Design review of a minibinder against FlbT

The target is the flagellar biosynthesis repressor FlbT from an unclassified Tardiphaga.

Target sequence: MPLKMTLEPQEWFMVGDTKVVNIWNEKAKLRIDGAAPILRQAHTMSEQDTDTPAKRVYLAVQLLYLGMTSNPEKYFILVESLLKENPAAGDTVRKANEQVAAGSYYGALREYRKIIEPRTALDIGG

Starting binder sequence: EKRYRFLIIIEIDGEPTYILIEVDDDDGEYTGHVLTEEEAERVKKSPKGKNPNVVIRADAIEGLAAEIKKARRKRAR

The predicted pose of the binder on its target:
Amino acid sequence: MPLKMTLEPQEWFMVGDTKVVNIWNEKAKLRIDGAAPILRQAHTMSEQDTDTPAKRVYLAVQLLYLGMTSNPEKYFILVESLLKENPAAGDTVRKANEQVAAGSYYGALREYRKIIEPRTALDIGG
Amino acid sequence: EKRYRFLIIIEIDGEPTYILIEVDDDDGEYTGHVLTEEEAERVKKSPKGKNPNVVIRADAIEGLAAEIKKARRKRAR
């Protein structure tokens, strides 16, 4: 099933190490298929925004997912820092490590989003 | 004869390349045309067709990116 996305003007997504930006003056409705790794702007971590250990781990997985690196050594170093600062992340790290070992990097990104994006404000009420 | 168009930037290592994508209304086939920045500005000022509903294959984007990278390496002298 192809990936469906809507790109507003100036919105972008990654295909591997390549950024694709909609510079038209209208939204574009895209269906994207194929094997290349795709990452939407909303799920892409910028290096300047990595102000927590979880975000630094997320970025390390992102580089593996997009094929910008093939070496997971930095990921494991950053995971040690995450567990030291946030021991409650243990289950998340365990699940993500299984996926990294299997080369299923997108699944690892989803796991770390759970602790970067905690439950929505709707769960708190409003 | 009816074609939908939209304009994108493909950015590799911070360097943009402007691509005009034209989509055939009949079967969703498309072509990408590399433009200069000046040509891209002209296209934006002369709108043809709107609201593109297009199927883009990731391998076509990867192919364009590979061609751009190859052309840049040939110019790295």

Every structure and binding outcome here is computed, and none comes from a measurement.

Trial 1 makes I9F and K50R in the starting design, the initial reference. Binder I9, in the first strand, pairs backbones with target V21 and packs against V21 and I23, while loop residue K50 rests on target E26. The pair of edits is predicted to disfavor complex formation. No reliable bound structure emerges, and both are dropped. A phenyl ring may fit the paired strands poorly, but its effect cannot be separated from the arginine's.

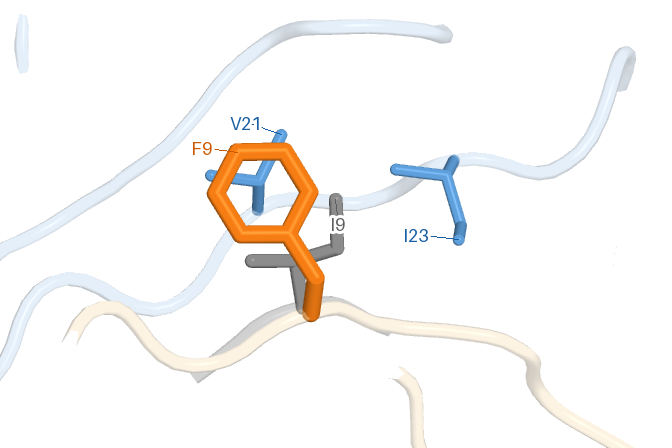
I9F beside target V21 and I23, with the old side chain gray, the new one orange and target residues blue. Each close-up shows one of several predicted models, with close polar atoms joined by dashes; the text follows the consensus of the predictions, so the two can differ.

Trial 2 combines Y18N and E62D. Binder Y18, in the second strand, touches target I23, and E62, in the second helix, lies against target V15 and A36. Compared with the reference, the edits produce looser predicted binding and are discarded. The binder's placement is uncertain. Both side chains shorten, which may leave nonpolar target surface uncovered.

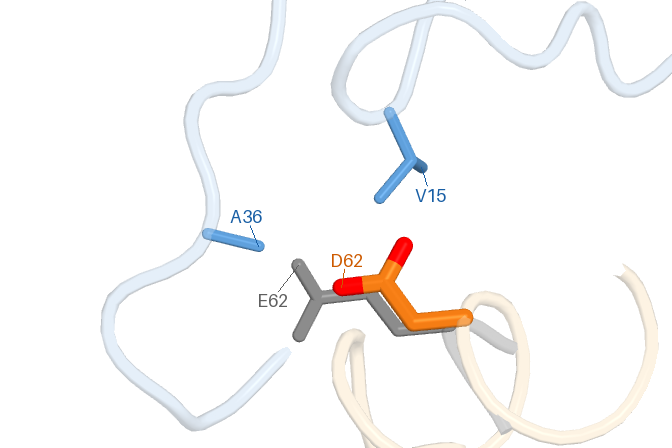
E62D with target V15 and A36.

Trial 3 makes V55T in the binder's fourth strand, where valine only grazes target R31. With this variant, binding is expected to increase relative to the reference. T55 now packs against R31, and binder N53 gains contact with target K29. Threonine keeps the branching that suits a strand, and its hydroxyl probably makes a better neighbor for arginine. V55T enters the reference.

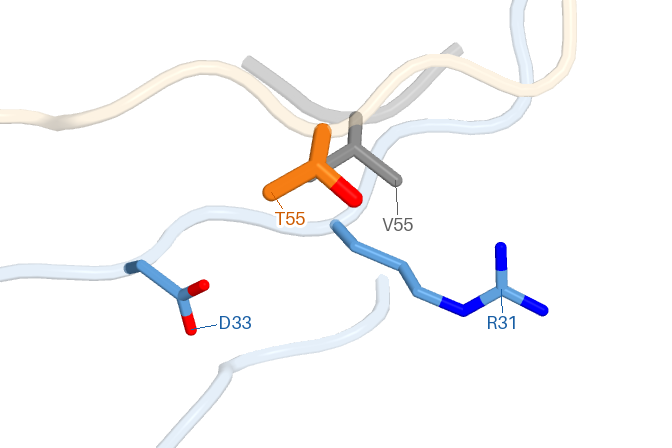
V55T with target R31 and D33.

Trial 4 pairs I9P with I61L. Binder I9 hydrogen-bonds to the backbone of target V21, and I61, in the second helix, contacts target F13 and V15. With these edits in place, the target is predicted to be engaged far worse than by the reference. No dependable complex is modelled, and neither edit stays. Proline lacks an amide hydrogen, so it probably breaks the strand pairing.

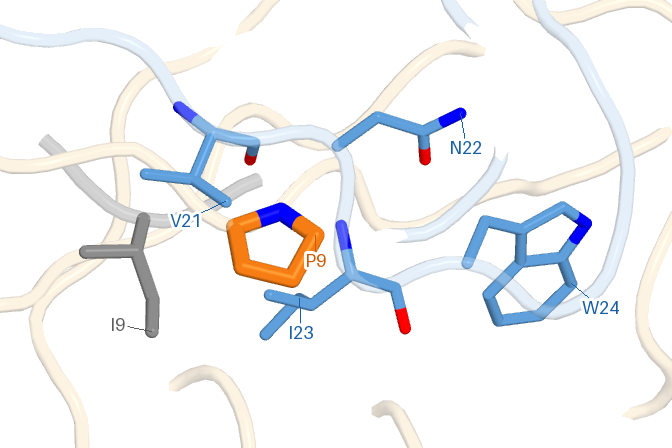
I9P laid onto the reference pose, near target V21, N22, I23 and W24.

Trial 5 tests I8V and A65L. Binder I8, in the first strand, sits against target V20 and V21, and helical A65 against target T18. Introducing both is expected to lower binding sharply, so the reference stands. The new contacts cannot be assigned. Valine may underfill one site, or leucine may crowd the other.

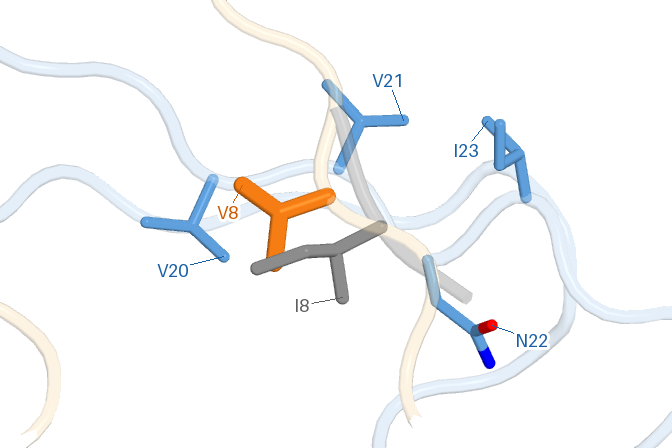
I8V laid onto the reference pose, near target V20, V21, N22 and I23.

Trial 6 makes L7F and E11D in the binder's first strand. L7 has backbone bonds and packing with target I23 and W24, while E11 has both, plus a salt bridge, with target K19. Relative to the reference, the edits make the modelled interaction much weaker and are dropped. No trustworthy pose results. The ring may be too bulky, or aspartate too short to meet the lysine well.

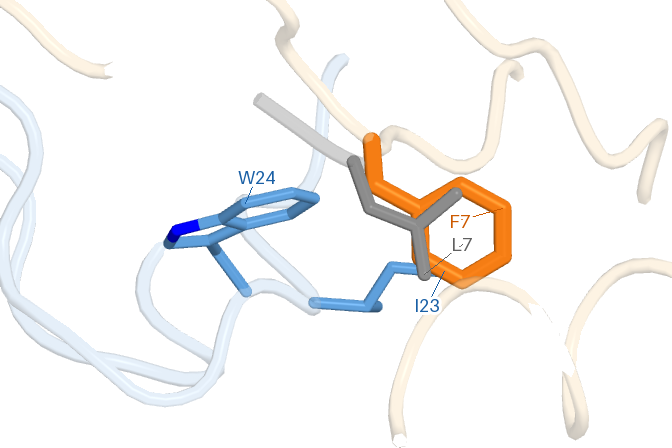
L7F with target I23 and W24.

Trial 7 brings H33T and R57S. Binder H33, in the third strand, has no consistent target contact, and R57, in the fourth, just brushes target D33. Together the edits are predicted to favor complex formation, and both join the reference. Neither position gains contacts, but binder A58 now meets target I38, and binder D59 touches target G34 and hydrogen-bonds to the backbone of A35. The smaller serine may let the start of the adjacent helix settle closer, although H33T could also contribute.

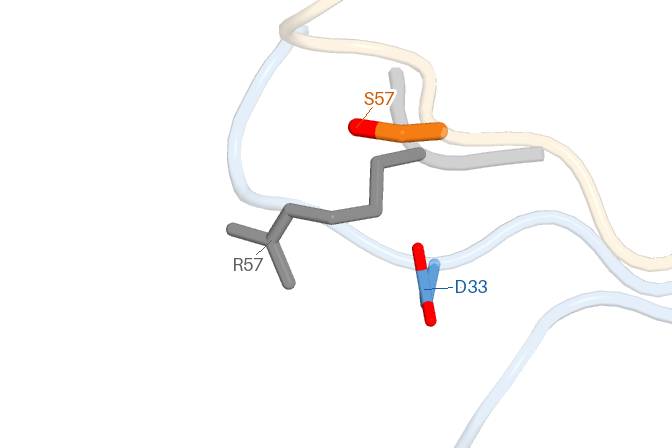
R57S with target D33.

Trial 8 combines F6R and N51H. Binder F6, in the first strand, lies against target W24 and L30, while loop residue N51 scarcely reaches target K27. Against the reference, this produces far looser computed binding, and neither edit is kept. The model cannot place the binder reliably. Putting a charge where an aromatic ring covers a hydrophobic patch is a plausible cause.

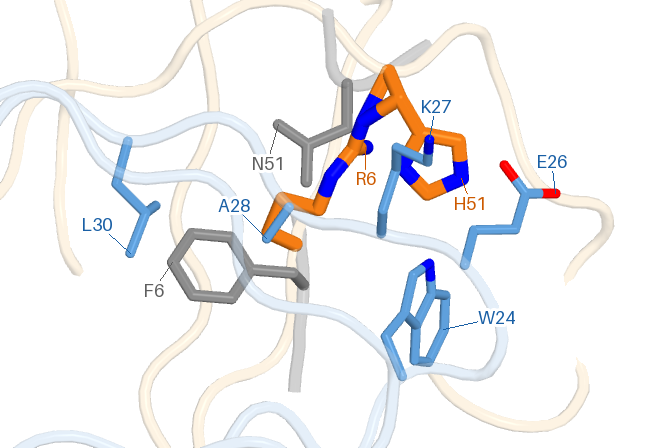
N51H and F6R with target W24, E26, K27, A28 and L30.

Trial 9 makes I9L and I10S. Binder I9 packs against target V21 and I23, and its neighbor I10 against target T18. For this variant, binding is expected to decrease, leaving the reference unchanged. L9 keeps the backbone bond to V21 but packs only against I23, while S10 trades the T18 contact for a hydrogen bond to the backbone of target K19. That bond apparently does not repay the lost packing and strand-favoring branching.

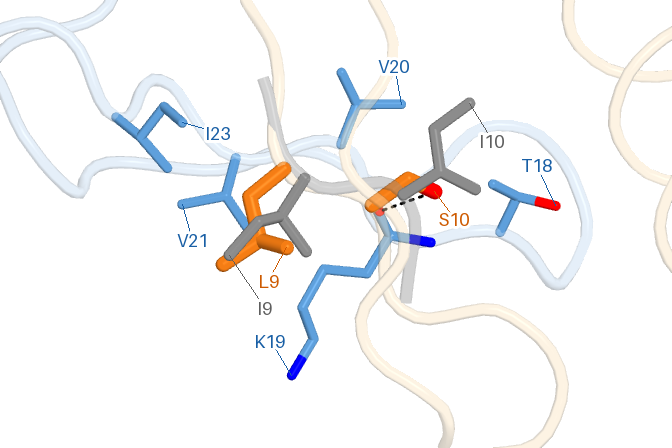
I9L and I10S with target T18, K19, V20, V21 and I23.

Trial 10 pairs L7I with A65T. Binder L7 holds target I23 and W24 through backbone and side chain, and A65 touches target T18. With both in place, predicted engagement is far worse than the reference's, and they are discarded. T65 hydrogen-bonds to T18, but I7 retains only packing against I23. Binder A58 and E62 also lose target I38 and V15, respectively. Branching nearer the backbone at position 7 may disturb the strand pairing, though the threonine could also displace the helix.

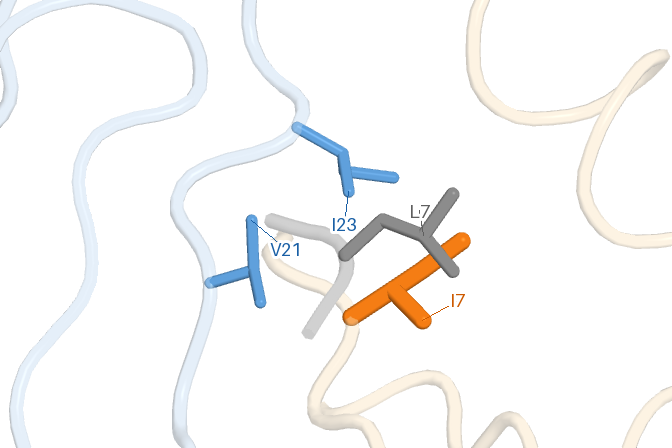
L7I with target V21 and I23, the old binder laid onto the new pose.

Trial 11 tests I8K and I61V. Binder I8 covers target V20 and V21, and I61 meets target V15. Introducing the pair is predicted to lower binding greatly, so neither is retained. V61 still reaches V15, but K8 only skims V20, and binder F6 and L7 lose their hold on target W24. Lysine probably suits this nonpolar site badly enough to loosen the neighboring stretch of strand.

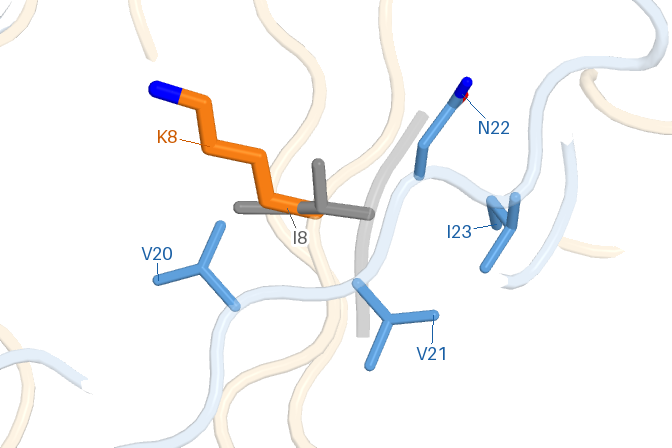
I8K with target V20, V21, N22 and I23.

Trial 12 makes I56P and K69Q. Binder I56, in the fourth strand, pairs backbones with target R31 and D33, and helical K69 forms a salt bridge with target D17. Relative to the reference, the computed interaction becomes much weaker, and the edits are dropped. No reliable pose remains. Proline likely interrupts the strand pairing, while glutamine removes the charge that the salt bridge needs.

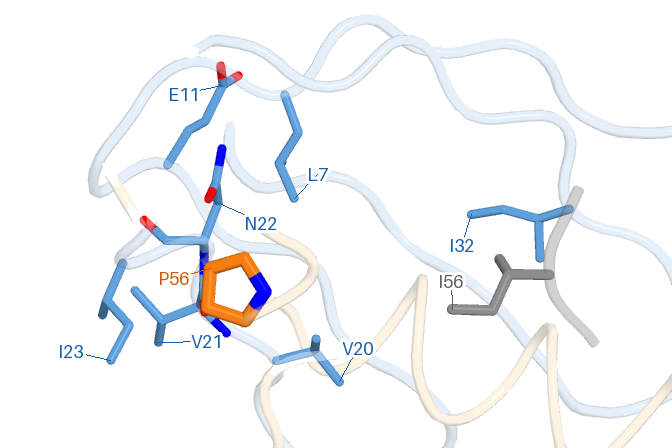
I56P laid onto the reference pose, near target residues including V20, V21, I23 and I32.

Trial 13 combines G32L and N51E. Binder G32, in the third strand, makes no lasting target contact, and N51 lightly touches target K27. The edits are predicted to favor complex formation strongly, and both enter the reference. L32 also lacks a stable target contact, while E51 packs against K27 despite the nearby like charge of target E26. Binder P52 gains target W24, and binder N53 touches target K29 and hydrogen-bonds to R31, although binder A58 loses target I38. Glutamate may suit the nearby lysines, and replacing glycine may stiffen the binder's sheet, but neither effect is isolated.

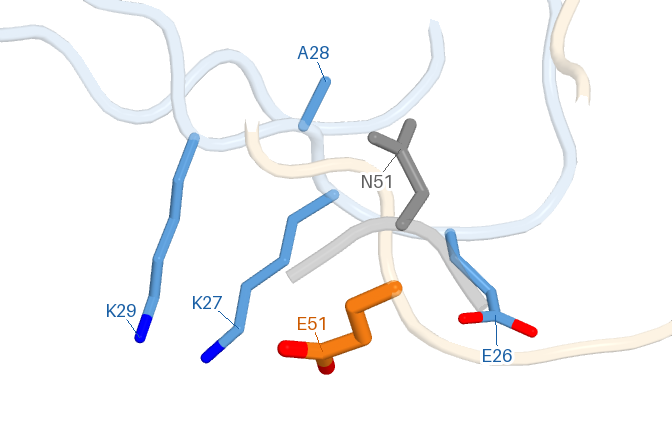
N51E with target E26, K27, A28 and K29.

Trial 14 makes T55V and E62T. Binder T55 packs against and hydrogen-bonds to target R31, and E62 contacts target V15 and A36. The pair produces predicted binding about equivalent to the reference's and is not adopted. V55 keeps the packing without the hydrogen bond, T62 hardly reaches V15, and binder F6 gains target A28. These contacts do not clearly explain why the losses cost so little.

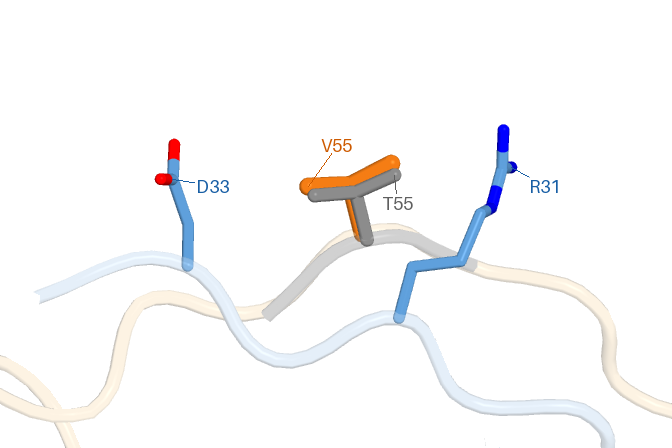
T55V with target R31 and D33.

Trial 15 tests L7T and S57Y. Binder L7 bonds to the backbone of target I23 and packs against I23 and W24, while S57 grazes target D33. With this variant, binding is expected to fall far below that of the reference, which stands. The bound arrangement is uncertain. Threonine may be too small and polar for the leucine's site, and tyrosine may crowd the area around D33.

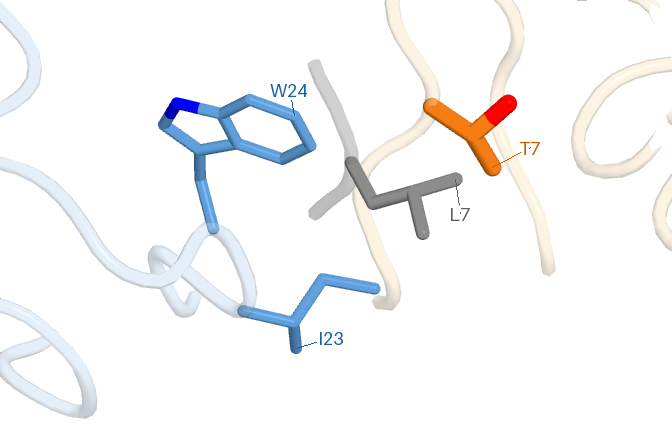
L7T with target I23 and W24.

Trial 16 pairs V34P with E62L. Binder V34, in the third strand, has no persistent target contact, and E62 lies against target V15 and A36. With these edits in place, the target is predicted to be engaged better than by the reference, and both are kept. P34 gains no stable contact, and L62 packs against V15 alone. Leucine plausibly suits that nonpolar surface better than glutamate, though proline may contribute through the binder's fold.

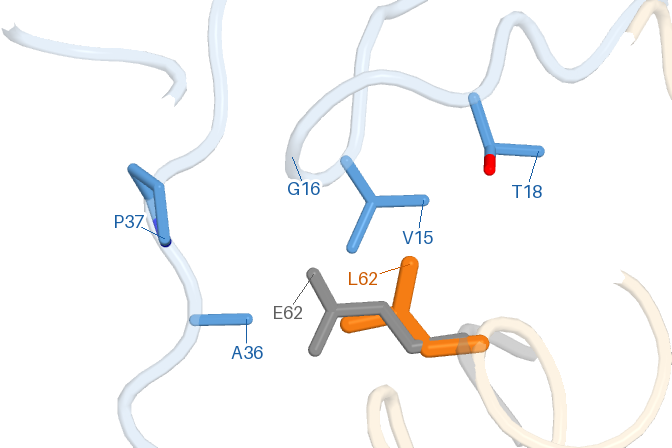
E62L with target V15, G16, T18, A36 and P37.

The design from trial 16 is the best overall. It carries G32L, H33T, V34P, N51E, V55T, R57S and E62L, has a confidently modelled interface, and is predicted to bind far better than the start.

Final binder sequence: EKRYRFLIIIEIDGEPTYILIEVDDDDGEYTLTPLTEEEAERVKKSPKGKEPNVTISADAILGLAAEIKKARRKRAR

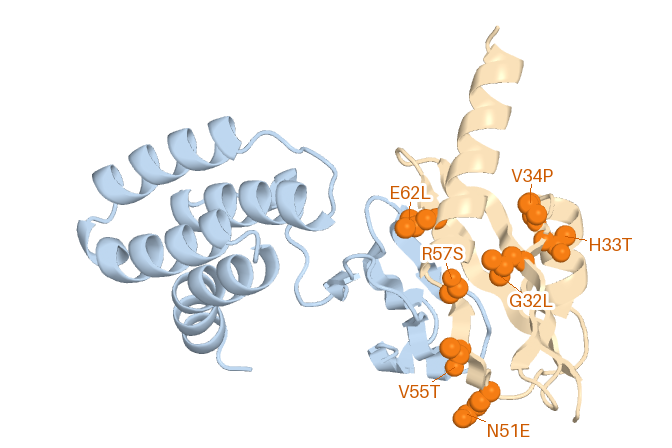
The final complex, with the target pale blue, the binder pale orange and side chains that differ from the start as orange spheres.

The predictions favor a binder that pairs backbones with two target strands: binder positions 7, 9 and 11 along target K19 to W24, and binder positions 52, 54, 56 and 58 along target K29 to D33. On the binder's first strand, they favor aromatic F6, leucine at 7 and isoleucines at 8 to 10 over the largely nonpolar target surface, with E11 reaching target K19.

Elsewhere on the binder, they favor glutamate at 51 beside target K27, threonine at 55 beside target R31, small residues at 57 and 65, and leucine at 62 against target V15. Binder positions 32 to 34 may matter without directly touching the target. Proline in either pairing strand, positive charge at 6 or 8, and reshaped side chains at 7 or 9 all accompany weaker predicted binding and are best avoided. Only V55T is tested alone, so the other preferences are inferred from paired edits.